The starting design is an antibody Fv that sits against a helix and the following loop of ribosomal protein bL12 from Buchnera aphidicola. Every structure here is computed, and every verdict on binding is a prediction from the modeled interface, not a measurement.

Target: MSITKEQILEAISEMSVMNVVDLITAMEEKFGVSASMSINSNNHNEKDLREEKTEFDIFLKVIGPNKVSVIKTVRSATGLGLKEAKDLVESAPTVLKENISKEDAESLKKTLEDVGAEIEIK

Starting design: VH: QVQLVQSGAEVKKPGASVKVSCKAFGYTFKGHPIHWVRQAPGQGLEWVGWIAVILSDTNYAQKFQGRVTMTRDTSISTAYMELSRLRSDDTAVYYCAREDPDDLSVGIWGQGTMVTVSS VL: DIQMTQSPSSVSASVGDRVTIACRASESVDDVLNWYQQRPGKAPQLLIYAASNLQSGVPSRFSGSGSGTDFTLTINSLQPEDFATYYCQQSLSGPTTFGGGTKLEIK

The predicted pose of the binder on its target:
Amino acid sequence: MSITKEQILEAISEMSVMNVVDLITAMEEKFGVSASMSINSNNHNEKDLREEKTEFDIFLKVIGPNKVSVIKTVRSATGLGLKEAKDLVESAPTVLKENISKEDAESLKKTLEDVGAEIEIK
Amino acid sequence: QVQLVQSGAEVKKPGASVKVSCKAFGYTFKGHPIHWVRQAPGQGLEWVGWIAVILSDTNYAQKFQGRVTMTRDTSISTAYMELSRLRSDDTAVYYCAREDPDDLSVGIWGQGTMVTVSS
Amino acid sequence: DIQMTQSPSSVSASVGDRVTIACRASESVDDVLNWYQQRPGKAPQLLIYAASNLQSGVPSRFSGSGSGTDFTLTINSLQPEDFATYYCQQSLSGPTTFGGGTKLEIK
């Protein structure tokens, strides 16, 4: 009780264009989809998904008035030792993190701005 | 109230994996790193690792490199620790604990999750 | 890794006694040292952070002192609820490390 793919293709190839259009409409109704919503997505979606983690860097431009708080925040966000975090922050302007997602970049930026740093997402 | 609630006790065979959850309540989850600390029966506290939570960055004790993975799901305020290739000496209570990024104290602890590894 | 050494490993004392517990780091941890109390069957509880700051809700009979490599937890006038195990922990560098613990027992 099964029809092969080849049998289906042969049957469709014998249909008129009008009958093929009717078949597409019936398939859309049966499967709950719309062919008119299909997108030729050979451009951005796959690349964006694979590269999202590498699209953004966090740049510390200005330390601000609360250097100790900035250092502690950088340590807590990056896993650096406190001395390494201090050295990194004191080398501002500098890159703090590379190749992170937009969501993570915005979160880290907000946290550092809350303690008075000036942050740029690149 | 500020609280960490962990998943229930687990019994595993050697070679298996375990994933412990730690759900946060009463505070902004992304603002505080989470530590994982274990304690074998009758023994002291042993640091397993840490996750930033604001980022997915982690730092693991050397002893657990290659066997532990720490993750978080910020949409449900939950941190996870997965330990693979379990052995009998992994039998311990596993705690999650919240770091205060301002003073580096670790003051809020989960209730602990007993993981028993036996043949 | 920074090794934390506690002494003594256990101590017996009576209610009302004064007890001191020592913690030594293998290299300087500045003042980034925490003390915890753990009662049997319970999670650890923070007592002291940054070597000498008392955590909110902790009785004033607890105090901490020291910096660099040598630290002390002092409990004045022991109470029945103070019989527990105490741990020090450095938070200066990752990986964070704990002392081996000091078990305080009733005499």
């Amino acid at each position: 009780m099964s029809i092969t793919k080849e049998q289906i293709l042969e049957a469709i190839s014998e249909m008129s264009v009008m009958n093929v259009v009717d078949l597409i409409t019936a398939m859309e109704e049966k499967f709950g989809v719309s062919a008119s919503m299909s997108i030729n997505s050979n451009n951005h979606n796959e690349k964006d998904l694979r590269e999202e983690k590498t699209e953004f860097d966090i740049f510390l431009k200005v330390i601000g008035p609360n250097k100790v708080s900035v250092i502690k925040t950088v340590r807590s966000a990056t896993g650096l030792g406190l001395k390494e975090a201090k050295d990194l922050v004191e080398s501002a302007p500098t890159v703090l993190k590379e190749n992170i997602s937009k969501e993570d970049a915005e979160s880290l930026k907000k946290t550092l701005e809350d303690v008075g740093a000036e942050i740029e997402i690149k | 109230q500020v609280q960490l609630v962990q998943s229930g006790a687990e019994v595993k065979k050697p070679g298996a994996s375990v994933k412990v959850s730690c759900k946060a309540f009463g505070y902004t989850f992304k603002g505080h790193p989470i530590h994982w600390v274990r304690q074998a029966p009758g023994q002291g506290l042993e640091w397993v690792g840490w996750i930033a939570v604001i980022l997915s960055d982690t730092n693991y004790a050397q002893k657990f490199q290659g066997r532990v993975t720490m993750t978080r799901d910020t949409s449900i305020s939950t941190a996870y620790m997965e330990l693979s290739r379990l052995r009998s000496d992994d039998t311990a209570v596993y705690y999650c604990a919240r770091e205060d990024p301002d003073d580096l104290s670790v003051g809020i602890w989960g209730q602990g999750t007993m993981v028993t590894v036996s043949s | 890794d920074i090794q934390m050494t506690q002494s003594p490993s256990s101590v017996s004392a009576s209610v009302g006694d004064r007890v001191t517990i020592a913690c030594r780091a293998s290299e300087s941890v500045d003042d980034v040292l925490n003390w915890y109390q753990q009662r049997p069957g319970k999670a650890p509880q923070l007592l002291i952070y940054a070597a000498s700051n008392l955590q909110s809700g902790v009785p004033s009979r607890f105090s901490g002192s020291g910096s660099g490599t040598d630290f002390t937890l002092t409990i004045n006038s022991l109470q029945p609820e103070d019989f527990a195990t105490y741990y020090c922990q450095q938070s200066l560098s990752g990986p964070t490390t704990f002392g081996g613990g000091t078990k305080l027992e009733i005499k």

Numbering is sequential along each chain. Binder residues are marked VH or VL, and unmarked residues belong to the target.

In CDR-H2, VH W50 rests on G79, while VH A52, VH I54 and VH L55 gather around A77. VH L55 also reaches K97 and D104, and VH D57 forms a salt bridge with K97. In CDR-H3, VH E99 pairs with R75, VH L104 leans on the same arginine, and VH D102 makes a backbone hydrogen bond to K72. In CDR-L3, VL L92 lies against L82 and bonds to it backbone to backbone.

Each round mutates the baseline, meaning the best design so far.

## Round 1

For binding to the target, VH K30I + VH E99G + VH D103T + VL L92F is predicted to be harmful, so the baseline stands. VH G99 cannot pair with R75, and VH D102 loses its bond to K72. These losses may outweigh new contacts, including those of VL F92 with K83, but no single mutation can be blamed.

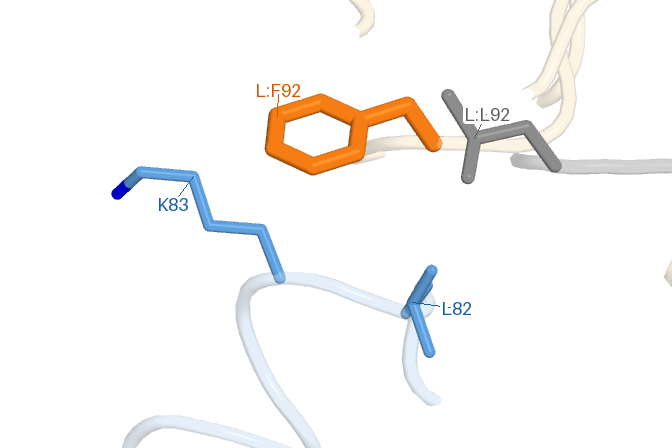
VL L92F beside L82 and K83, with the old side chain gray, the new one orange and target residues blue. These views use one predicted model apiece and draw its polar contacts as dashes; the description keeps to bonds found in a majority of the models.

## Round 2

Summed up briefly, the prediction for VH A52V + VH I54L + VH E99H + VH D103Q is much worse, and the set is dropped. The variant cannot be placed reliably, so its contacts are unknown. Reshaping two side chains that met A77 could crowd the helix, and VH H99 lacks the negative charge that paired with R75.

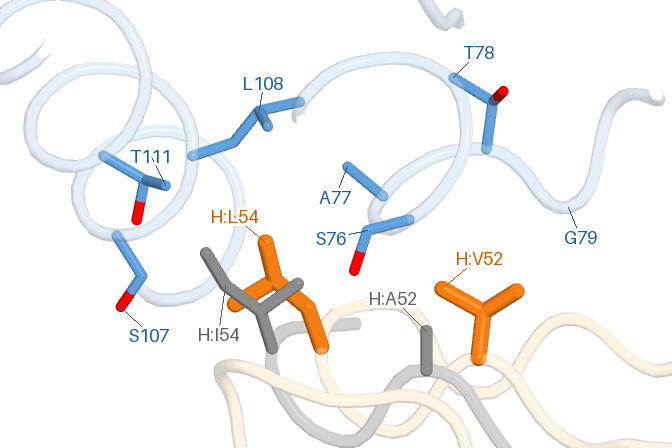
VH I54L and VH A52V near A77, T78, S107 and L108.

## Round 3

With VH W50N + VH I54Y + VH L55W + VH S56N, predicted affinity stays about where it was. VH N50 hydrogen-bonds to the G79 backbone, VH Y54 trades A77 for D104, S107 and L108, and VH W55 spreads over a patch including L96 and I100. The VH framework also meets V17, M18 and V21. A wider footprint is not automatically better, and the baseline remains.

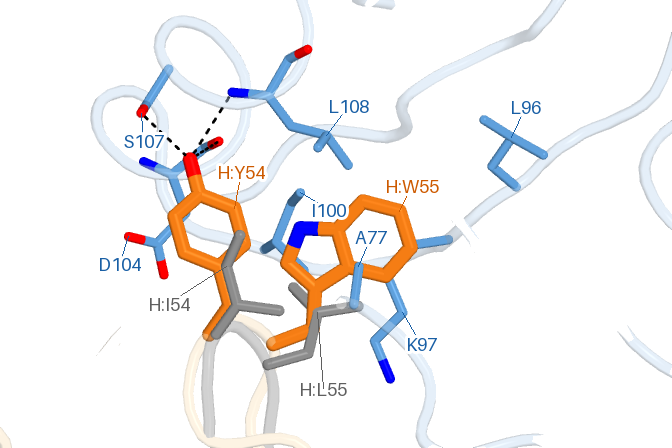
VH L55W and VH I54Y near A77, K97, D104 and L108, with the old binder laid onto the new pose.

## Round 4

The change is VH P33G + VH L55T + VH L104F + VL L92F, and the computed verdict is slightly stabilizing for binding. VH T55 gives up leucine's reach to K97 and D104 but hydrogen-bonds to the A77 backbone. VH F104 extends from R75 to K72 and L82, its ring offering a flat face to their aliphatic portions. VL F92 keeps L82 and adds K83, while VH G33 makes no lasting contact. The credit cannot be divided, and all four mutations enter the baseline.

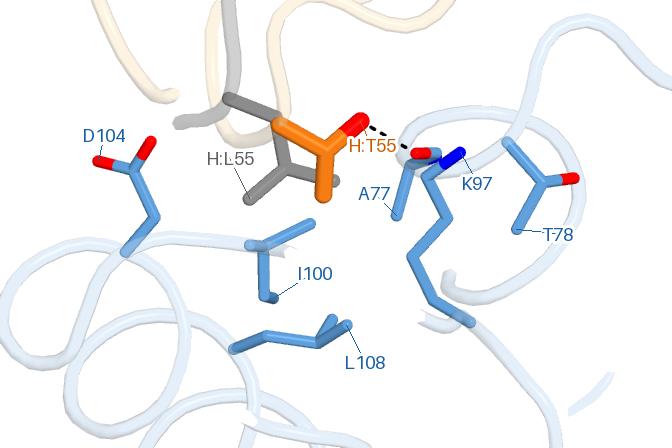
VH L55T near A77, T78, K97 and D104.

## Round 5

The VH K30I variant's predicted affinity seems about the same as the baseline's. This CDR-H1 lysine hydrogen-bonds to S107, whereas isoleucine finds no stable partner. The bond appears to be worth little, perhaps because water can replace it. The baseline is unchanged.

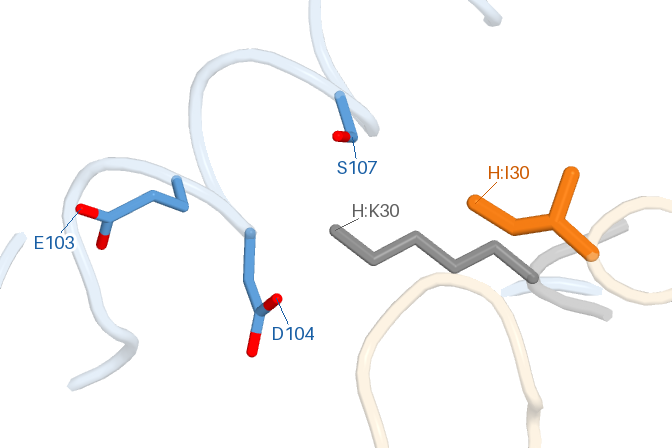
VH K30I near E103, D104 and S107.

## Round 6

Modeling VH W50E + VH D57H + VH F104D + VL G94H returns a strongly detrimental verdict, and the variant is discarded. No trustworthy pose emerges. In the baseline, VH W50 covers S76, T78 and G79, VH F104 covers K72, R75 and L82, and VH D57 pairs with K97. Replacing both rings with acids plausibly removes packing and adds charges that are costly to bury.

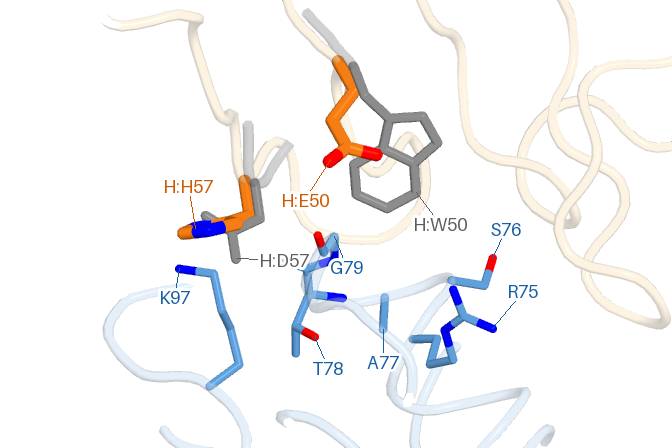
VH D57H and VH W50E near S76, T78, G79 and K97.

## Round 7

For predicted binding, VH I54V + VH T55I + VH D57Y + VH F104W is harmful, so none is kept. VH I55 loses the bond to the A77 backbone. VH Y57 still touches T78 and K97 but gives up the salt bridge and a bond to the G79 backbone. Since VH V54 and VH W104 retain their old partners, the lost polar contacts are the likelier cause.

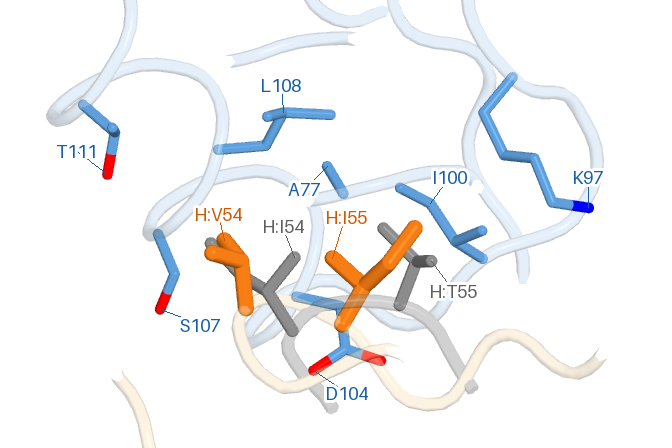
VH I54V and VH T55I near A77, K97, D104 and S107.

## Round 8

In a word, the prediction for VH K30I + VH H32D + VH D57S + VL G94A is worse, and the baseline holds. VH S57 replaces the K97 salt bridge with a hydrogen bond and bonds to the backbone of A77 instead of G79. Nearby, VH W50, VH I54 and VH N59 each lose some packing, while VL A94 gains a backbone bond to E84. A looser CDR-H2 may be responsible, though VH D32 could act indirectly without touching the target.

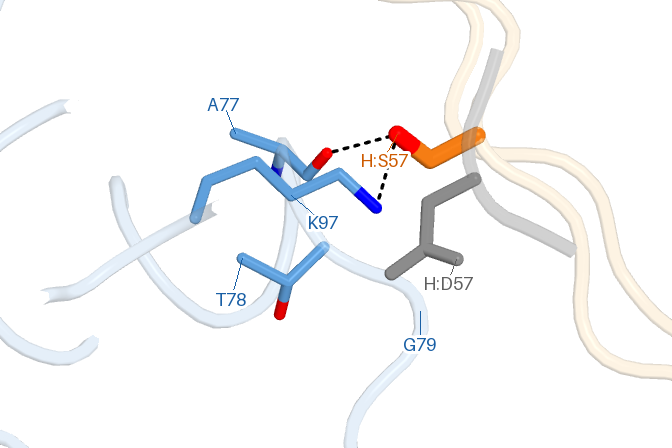
VH D57S near A77, T78, G79 and K97.

## Round 9

With VH T55D, predicted affinity falls, so threonine stays. Aspartate gains a salt bridge with K97 but abandons the A77 backbone, and VH I54 loses touch with A77 and S107. A carboxylate cannot donate a hydrogen bond as threonine's hydroxyl can, and this one lies against the acidic D104. Both effects probably count against it.

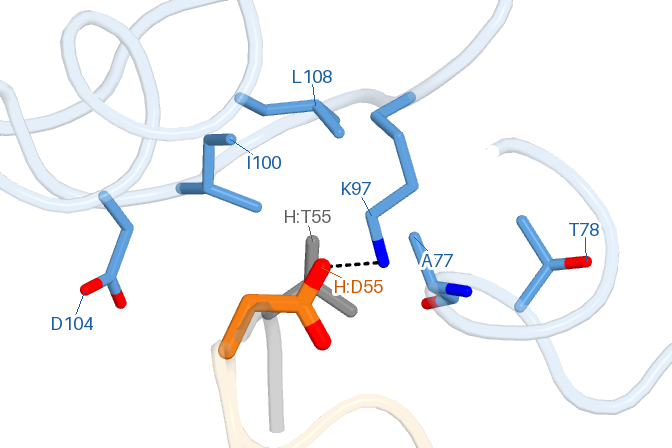
VH T55D near A77, K97 and D104.

## Round 10

The mutation is VL G94A, and the computed verdict is slightly stabilizing for binding. Glycine only grazes G81 and E84, and alanine adds just a faint touch on G79. The contacts do not explain the gain, though alanine may stiffen CDR-L3. It joins the baseline, and now looks an unlikely cause of the loss in round 8.

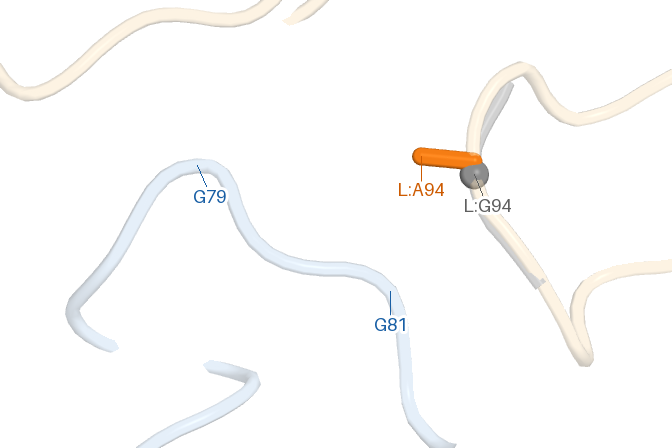
VL G94A near G79 and G81.

## Round 11

The VH K30I + VH G31I + VH P101V + VL P95L variant's predicted affinity appears far higher than the baseline's. VH I31 makes a new backbone hydrogen bond to S76, and VH V101 settles against that serine, which proline only brushed. VH I54 gains L108 and VL S91 gains a backbone bond to R75, although VH D57 loses its bond to G79. VH I30 hardly reaches S107, and VL L95 has no stable contact. Replacing a glycine and two prolines may let the loops seat differently. All four mutations are carried forward.

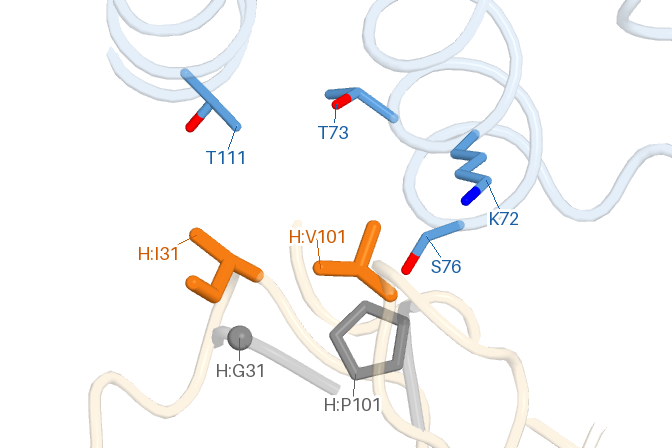
VH P101V and VH G31I near K72, T73 and S76.

## Round 12

Modeling VH W50Q + VH D57L + VL V32M + VL A94H gives a strongly detrimental verdict, and the set is rejected. VH Q50 only skims G79, where tryptophan covered both S76 and G79. VH L57 touches K97 without pairing with its charge, VH E99 loses its salt bridge, and VH F104 leaves L82. New contacts from VL M32 to L82 and VL H94 to L80 apparently cannot compensate.

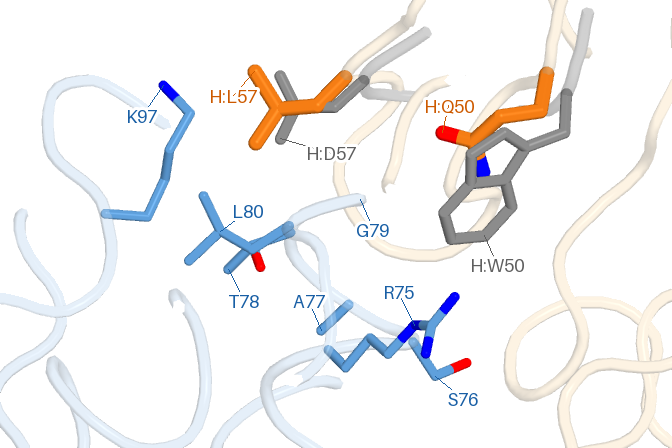
VH D57L and VH W50Q near S76, T78, G79 and K97.

## Round 13

For binding, VH T28N + VH I31G + VH G33A + VH V101I is predicted to be largely inconsequential, leaving the baseline in place. VH G31 loses the backbone bond to S76 and VH I101 meets that serine only lightly, but VH E99 gains a hydrogen bond to it. Either that compensates, or those S76 contacts were not the main source of the gain in round 11.

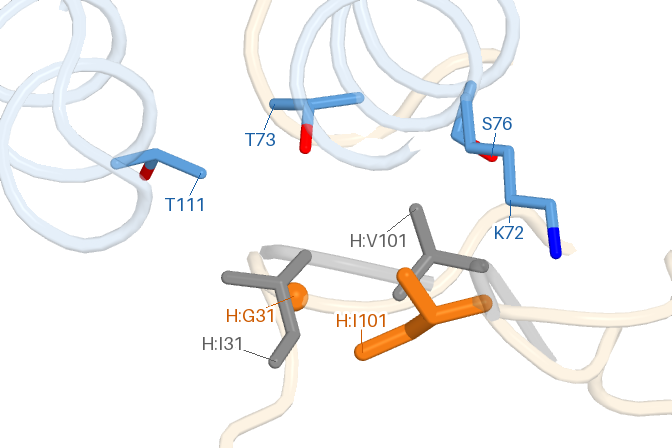
VH V101I and VH I31G near K72, T73 and S76.

## Round 14

One word for the prediction on VH D57S + VH E99A + VH D102N + VH D103T is neutral, and the baseline is retained. The salt bridges to K97 and R75 both disappear. However, VH S57 hydrogen-bonds to K97, VH N102 keeps the backbone bond to K72, and VL S93 gains one to R75. Neither bridge seems essential in this setting, which cautions against blaming earlier losses on charge alone.

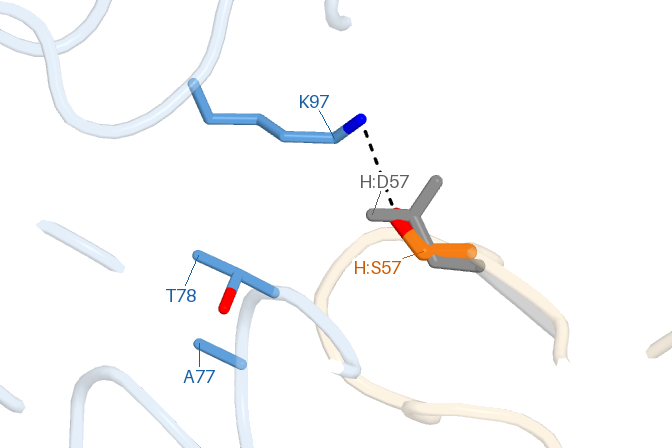
VH D57S near A77, T78 and K97.

## Round 15

With VL F92D, predicted affinity falls, and phenylalanine is kept. The backbone-to-backbone bond with L82 survives, but the packing against that leucine is lost. This lone mutation suggests that the side chain matters too, since a small, charged group is a poor neighbor for a hydrophobic one.

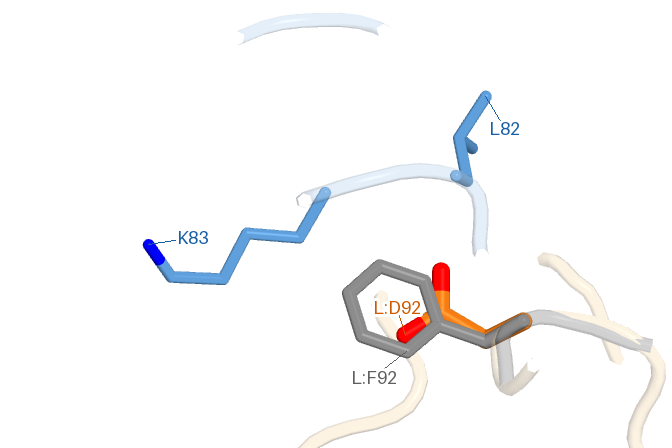
VL F92D beside L82 and K83.

## The best design

The best design is the baseline set in round 11, predicted to bind far better than the start and modeled with a confident interface. It carries VH K30I + VH G31I + VH P33G + VH L55T + VH P101V + VH L104F + VL L92F + VL G94A + VL P95L.

Final design: VH: QVQLVQSGAEVKKPGASVKVSCKAFGYTFIIHGIHWVRQAPGQGLEWVGWIAVITSDTNYAQKFQGRVTMTRDTSISTAYMELSRLRSDDTAVYYCAREDVDDFSVGIWGQGTMVTVSS VL: DIQMTQSPSSVSASVGDRVTIACRASESVDDVLNWYQQRPGKAPQLLIYAASNLQSGVPSRFSGSGSGTDFTLTINSLQPEDFATYYCQQSFSALTTFGGGTKLEIK

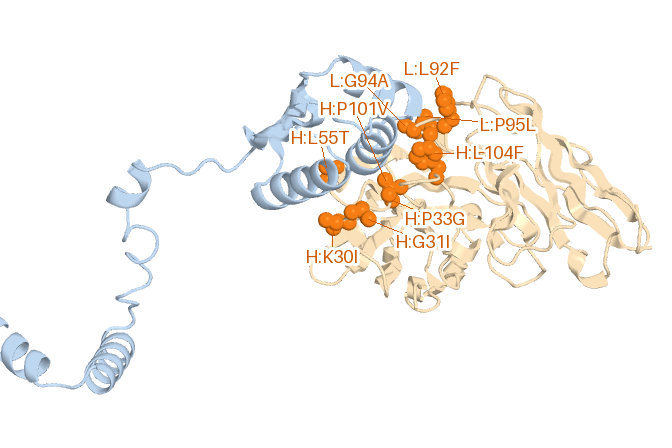
The whole final complex, with the target pale blue, the binder pale orange and side chains that differ from the start as orange spheres.

## What this target wants

The predictions favor nonpolar cover and backbone hydrogen bonds along the stretch from K72 to L82. Aromatic rings supply much of the cover: VH W50 on S76 and G79, VH F104 on K72, R75 and L82, and VL F92 on L82. Compact VH A52 and aliphatic VH I54 enclose A77, with the latter also reaching S107, L108 and T111.

Single mutations give the clearest preferences: threonine over aspartate at VH 55, facing the A77 backbone, phenylalanine over aspartate at VL 92, and, slightly, alanine over glycine at VL 94. The largest predicted gain belongs to VH I30, VH I31, VH V101 and VL L95 as a group.

Salt bridges join VH D57 to K97, VH E99 to R75 and framework residue VH R72 to D104. The first two appear replaceable when hydrogen bonds take over, and the third is untested.

The predictions argue against acids at VH 55 and VL 92. Less certainly, since the mutations came in groups, they also disfavor an acid at VH 50 or VH 104 and bulkier residues at VH 57, where a small polar side chain seems to fit best.